Mutating a nanobody against an acyl carrier protein

The target was an acyl carrier protein from Lentisphaerota: MTREEIMEAVNATFVEMLEVPREELSPEKEIFKDLGLDSLDMVDLMIGLQRRFGVSLRQNEEIRKIVTLGDVYDFFVKMEAKMREQGIDTSKGLGAAAQEMEKKTESPGNPPDNPA

The starting nanobody, numbered sequentially along its chain, was: QVQLVETGGGLVQAGGSLRLSCAASGRLRDFVSVAWFRQAPGTEREFVALILLNGYIDYADSVKGRFVISRDNDKNMAYLQMNSLKSEDTAIYYCGASSNRRRLYFLEVEDYDYWGQGTQVTVSS

A model of the two together, with the target as the first chain:
């Protein structure tokens, strides 16, 4: 996937799940400070991104470094690059690639889907 | 300063069940995350389960399918239902809470601002 395709997928998730106006989405915006989101909103976003991209994002320590929307884009660009380094095909999207990676590297500690 | 008090620990046979309770002296609704951690002798405190205000739940793999976390914000209580207990579950169980709404990661001890005194769970063979 290109950086632009990743940015579009992330932005769509923000709009669809958190109802953030598309015109407010720019890389310099801080997730908590500028977009008016909090930890619960971000968890909802991560669940949506996990479904779209097929990865568990909450157990990734690099998430601690995310401050801006640009940091979110960079995180997924880096993840896509890591998948390609492992020989995982990302040409059909990060979701398909992540599912293949999880089958090969399944480990303890993956969070459950949002159970009731 | 909020206080957390764990109850419900004790001695139980392997395969048995216990229900732990965590009472908060303030509004549990003020805490974005409530969690249970445990510590066996000679080990570090390890993550067991968490529940967020929005209902999101996560479990350590070692307890998935056996333990159920819940929170009752109206009663300022959190619970850990522990079923099918194994000797490996023997530990002091701690309730932890975080009010930090600008945090994306709640799986480590340092992610929590408040802790109870712990309650001992002993599982005999």
């Amino acid at each position: 996937m290109t950086r632009e395709e990743i940015m579009e997928a992330v932005n769509a998730t923000f709009v669809e799940m958190l109802e953030v106006p598309r015109e407010e989405l720019s890389p310099e915006k801080e997730i908590f400070k500028d977009l008016g989101l909090d930890s619960l909103d971000m968890v909802d976003l991560m669940i949506g991104l996990q479904r779209r991209f097929g990865v568990s994002l909450r157990q990734n320590e690099e998430i601690r470094k995310i401050v801006t929307l640009g940091d979110v884009y960079d995180f997924f660009v880096k993840m896509e690059a890591k998948m390609r380094e492992q020989g995982i095909d990302t040409s059909k999207g990060l979701g398909a690639a992540a599912q293949e990676m999880e089958k090969k590297t399944e480990s303890p500690g993956n969070p459950p889907d949002n159970p009731a | 300063q909020v206080q957390l008090v764990e109850t419900g620990g004790g001695l139980v046979q392997a395969g048995g069940s216990l229900r732990l309770s965590c009472a908060a002296s303030g509004r549990l609704r003020d805490f974005v995350s409530v969690a249970w951690f445990r510590q066996a002798p000679g080990t570090e405190r390890e993550f067991v389960a968490l529940i967020l205000l929005n209902g999101y739940i996560d479990y350590a793999d070692s307890v998935k399918g056996r333990f159920v976390i819940s929170r009752d914000n109206d009663k300022n209580m959190a619970y850990l239902q522990m079923n099918s207990l194994k000797s490996e579950d023997t530990a002091i169980y701690y309730c932890g809470a975080s009010s930090n709404r600008r945090r994306l990661y709640f799986l480590e001890v340092e992610d929590y601002d408040y802790w109870g005194q712990g309650t001992q769970v002993t599982v005999s063979s």

Every structure and binding outcome here came from computation, and nothing was measured.

Candidate 1. We begin with N54->I and Y105->L. In the binder's CDR2, N54 had touched target L40 and hydrogen-bonded to D44, while Y105 in CDR3 lay against target R64. From what the model said, the pair likely diminished binding, so the starting design remained the parent. No reliable pose emerged. Isoleucine cannot hydrogen-bond to D44, which may have mattered, though either mutation could have been responsible.

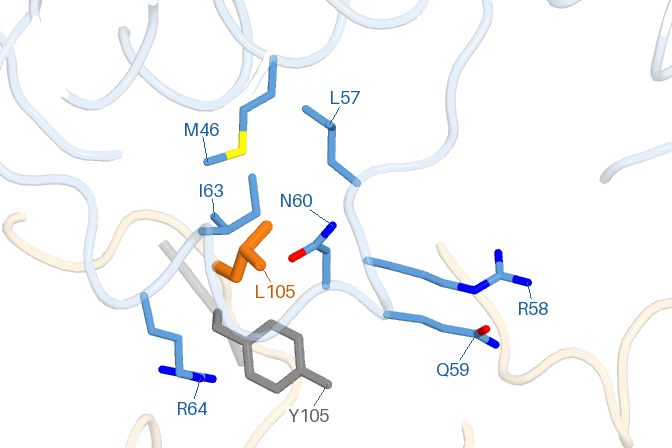
Y105->L is shown near target R58, Q59 and R64, with the old side chain gray, the new one orange and target residues blue. The close-ups each come from a single predicted structure, whose polar contacts are dashed; the text counts only contacts that most of the models share.

Candidate 2. Next came L107->R, at a CDR3 leucine resting on target Q59. Within the binder, this change increased predicted affinity, and the candidate became the parent. The arginine still touched Q59 but also approached the like charge of target R58, so the contacts did not explain the gain.

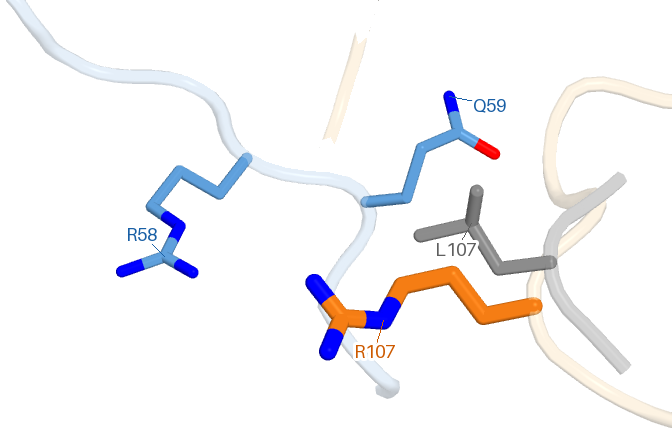
L107->R is shown beside target R58 and Q59.

Candidate 3. Y56->R and I57->L both fell in CDR2, where Y56 had covered target V43 and I47, and I57 had no steady partner. Modeling suggested that the binder lost affinity, and the pair was dropped. R56 kept I47 and formed a salt bridge with D44, but left V43, while L57 only grazed target N114. Binder E110 gained a salt bridge to R64, and Y105 lost E61. New charge pairs apparently did not make up for the lost packing.

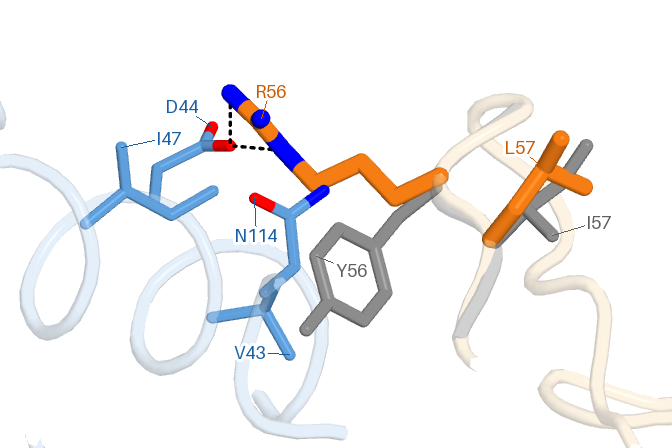
Y56->R and I57->L are shown with target V43, D44, I47 and N114, the old binder overlaid on the new pose.

Candidate 4. This one combined Y56->V, again at the tyrosine over target V43 and I47, with F106->N. That CDR3 phenylalanine had touched target S39 and made a backbone hydrogen bond to Q59. By the model's account, binding likely fell sharply, and the parent stayed. The complex could not be placed with confidence. Losing both aromatic rings plausibly removed too much nonpolar surface.

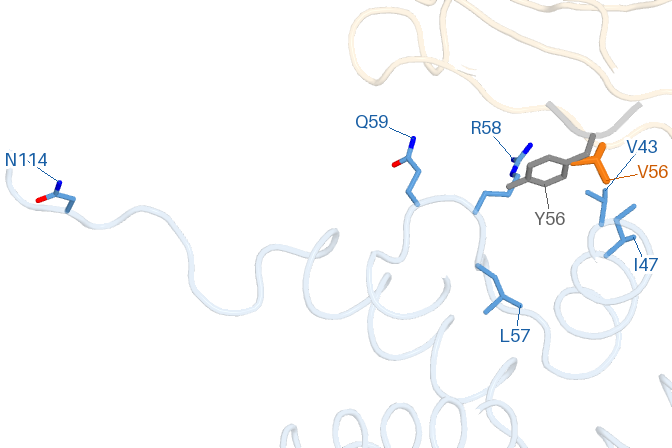
Y56->V is shown near target V43, I47 and R58.

Candidate 5. Here the mutations were V32->T and Y105->G. V32 in CDR1 had leaned on target L40, and the parent's Y105 spanned target Q59, N60, E61 and R64. The changes greatly decreased predicted affinity and were discarded. With no dependable pose, we can only suspect the hydroxyl introduced beside a leucine, or a loop loosened by glycine.

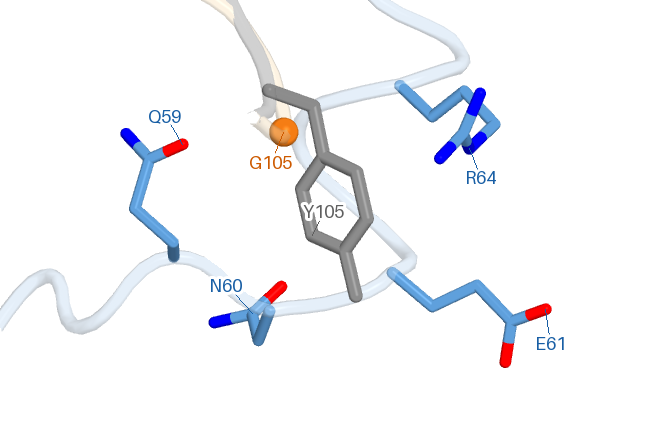
Y105->G is shown with target Q59, N60, E61 and R64, the variant overlaid on the earlier design's pose.

Candidate 6. R101->D reversed a CDR3 charge. The arginine had formed a salt bridge with target D38 and backbone hydrogen bonds with S39. Modeling suggested that the binder roughly retained its affinity, and the parent was unchanged. D101 lost D38 but preserved the S39 bonds, and binder N100 added another, although Y56 slipped off V43 and F106 off S39. The backbone here seemed to matter more than the charge.

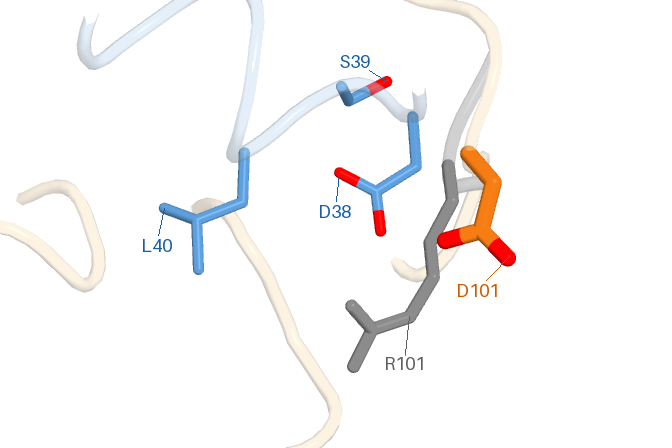
R101->D is shown beside target D38, S39 and L40.

Candidate 7. I57->L returned, at the position with no steady contact, alongside Y105->F, at the tyrosine spanning target Q59 through E61 and R64. The model indicated that binding likely weakened, so neither was kept. L57 found no lasting partner. F105 held R64 but traded Q59, N60 and E61 for R58 and I63. That shift may have been costly, but I57->L, shared with candidate 3, could equally have been the cause.

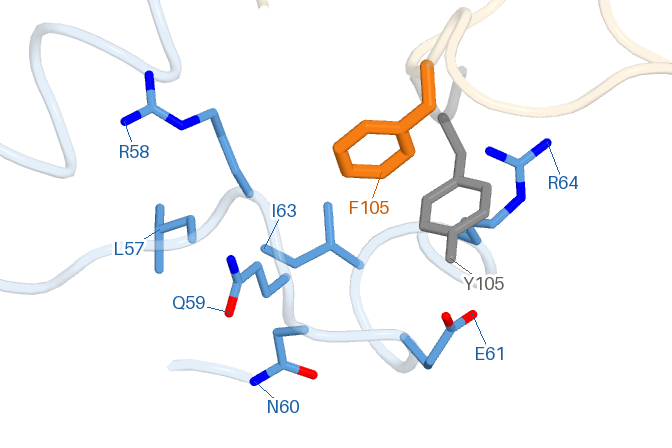
Y105->F is shown with target residues including R58, E61, I63 and R64.

Candidate 8. Now take Y59->R with F106->S. The binder's Y59, in CDR2, had made a backbone hydrogen bond with target R58, while F106 contacted target S39 and Q59. Predicted affinity dropped steeply with these changes, and the parent stood. No trustworthy pose was found. An arginine near target R58 might have been repelled, and F106 had again lost its ring.

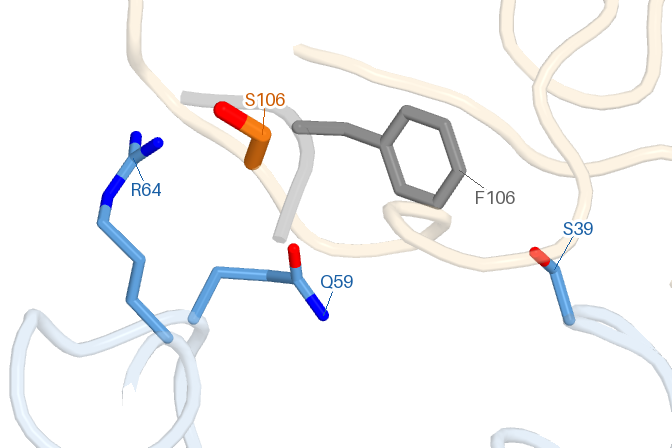
F106->S is shown with target S39, Q59 and R64, the variant overlaid on the earlier design's pose.

Candidate 9. R103->Q and Y105->A were both in CDR3. R103 had made a backbone hydrogen bond to target S39 while sitting near the positive R64, which Y105 touched along with Q59 through E61. In the modeling, the binder gained affinity, and this became the parent. Q103 kept the S39 bond without the repulsion, and A105 touched only R64. Binder N100 also bonded to S39, while F106 largely withdrew from it. Charge relief may have helped, and a large residue at 105 was evidently not essential.

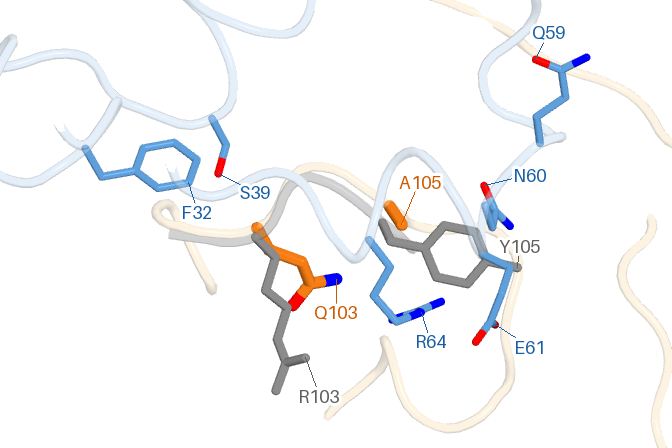
R103->Q and Y105->A are shown near target S39, E61 and R64.

Candidate 10. Then came L104->F and F106->G. L104 in CDR3 had nestled among target F32, M42, I63 and I66, whereas F106 now only brushed S39. From what the model said, the pair likely diminished binding severely, and it was set aside. The pose was uncertain. Phenylalanine may have overfilled the hydrophobic pocket, or F106 may have been needed to shape the loop.

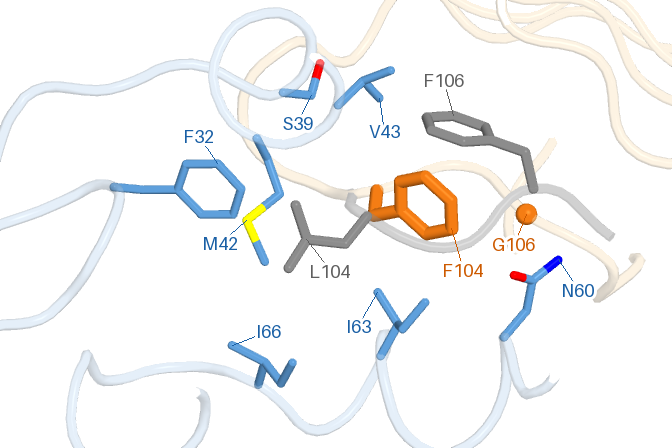
L104->F and F106->G are shown with target F32, S39, M42, I63 and I66.

Candidate 11. Back in CDR2 were L52->E and D58->E. L52 had rested against target V43, and the binder's D58 scarcely reached the target's R58. These changes cut predicted affinity heavily and were not carried forward. No convincing pose remained. A carboxylate against nonpolar V43 seemed the likelier problem.

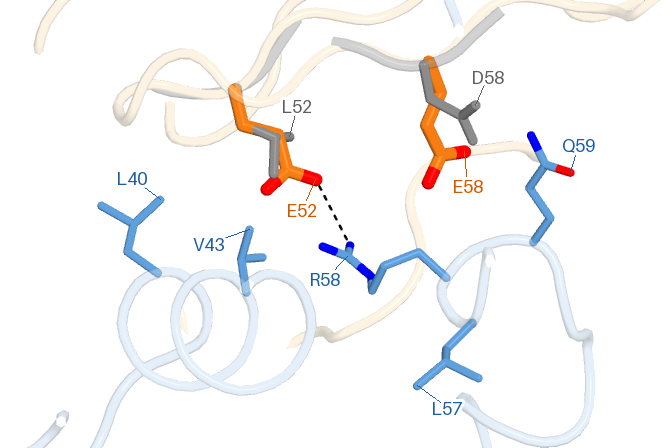
L52->E and D58->E are shown near target L40, V43 and R58.

Candidate 12. N54->H was paired with E108->S. N54 had contacted target L40 and hydrogen-bonded to D44, and E108 in CDR3 lay at the fringe of target R64. Modeling suggested a gain in affinity, giving us a new parent. H54 preserved both interactions and added a hydrogen bond to the L40 backbone. S108 hydrogen-bonded to R64, and binder L52 now reached L40 too. Either new bond could have contributed.

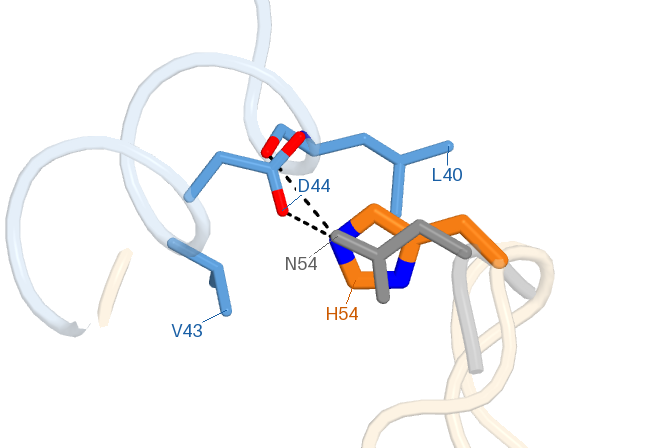
N54->H is shown beside target L40, V43 and D44.

Candidate 13. L53->I altered a CDR2 leucine lying against target L40. According to the model, it likely reduced binding, so leucine stayed. I53 still touched L40, leaving no obvious explanation, though branching nearer the backbone may have fitted less well.

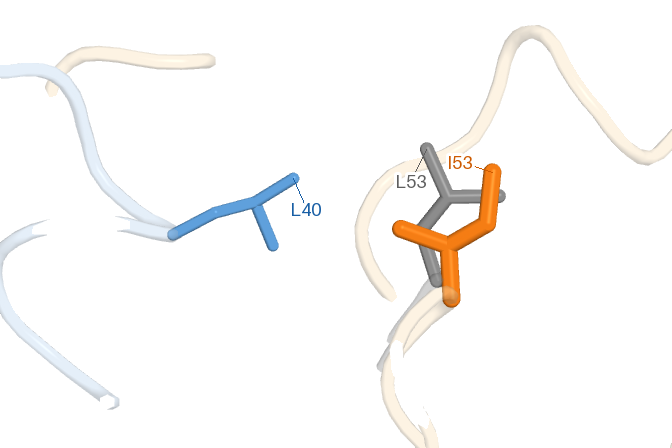
L53->I is shown beside target L40.

Candidate 14. Consider Y56->N with R102->Q. Y56 had covered target V43 and I47, while R102 in CDR3 lay along target F32 and made a backbone hydrogen bond to S39. The changes lowered predicted affinity, and the parent was retained. Q102 kept both contacts, but N56 held only I47. As in candidate 3, uncovering V43 may have contributed.

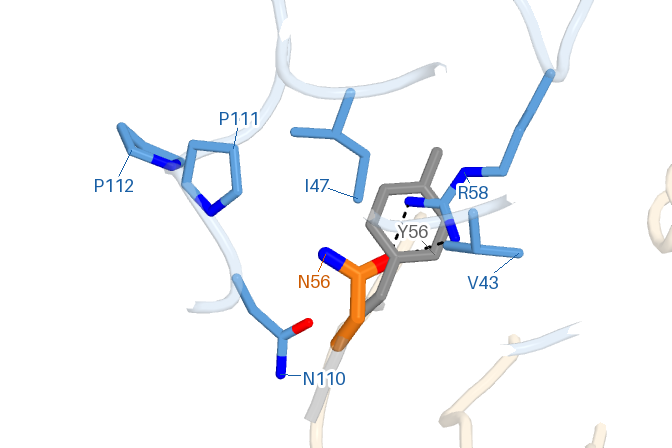
Y56->N is shown near target V43, I47 and R58.

Candidate 15. This candidate carried D58->E and A105->W. In the parent, binder D58 had formed a salt bridge with target R58, and A105 touched only R64. Modeling suggested that the binder gained affinity, and both were kept. E58 maintained the bridge and also lay against R58, while W105 spread over target Q59, N60, E61, I63 and R64. Binder L104 added M46 and a backbone bond to R58, and F106 regained S39, though N100 lost its bond there. Broader packing was a plausible reason, but neither mutation was tested alone.

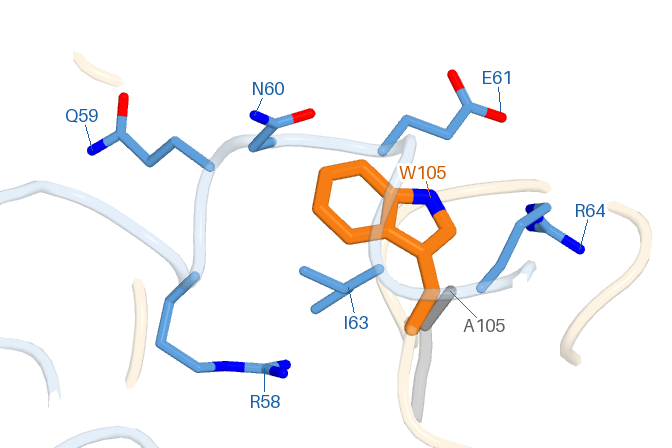
A105->W is shown with target R58, Q59, N60, E61, I63 and R64.

Candidate 15 was the best overall, with a confidently modeled interface and far better predicted binding than the start. It carried N54->H, D58->E, R103->Q, Y105->W, L107->R and E108->S, and its sequence was: QVQLVETGGGLVQAGGSLRLSCAASGRLRDFVSVAWFRQAPGTEREFVALILLHGYIEYADSVKGRFVISRDNDKNMAYLQMNSLKSEDTAIYYCGASSNRRQLWFRSVEDYDYWGQGTQVTVSS

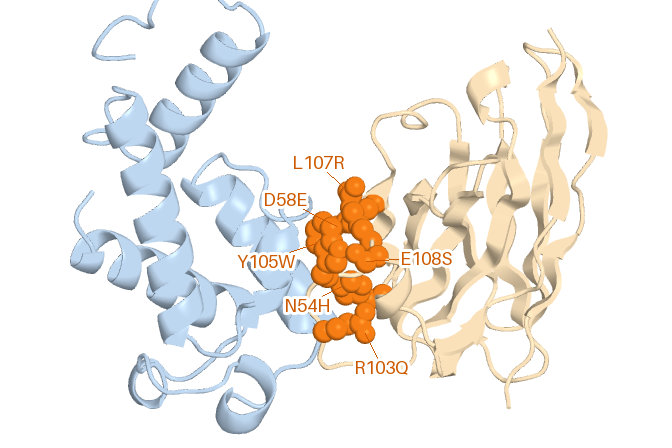
The final complex is shown with the target pale blue, the binder pale orange and side chains differing from the start as orange spheres.

So what did this target want? The predictions favored nonpolar cover for its L40, V43 and I47, supplied by binder V32, L52, L53 and Y56, with H54 hydrogen-bonding at the edge to D44. In CDR3, they favored backbone bonds from positions 101 to 103 to target S39, and leucine at 104 among target F32, M42, M46, I63 and I66. Tryptophan suited the broad surface beside 105, although alanine was tolerated, and arginine was preferred to leucine at 107. Target R58 was met by binder E58, and target R64 by binder S108, E110 and D111, with a neutral residue at 103.

The predictions argued against isoleucine at 53 and, less certainly because the mutations came in pairs, against charge at 52, glycine at 105, a larger residue at 104, or replacing Y56 or F106.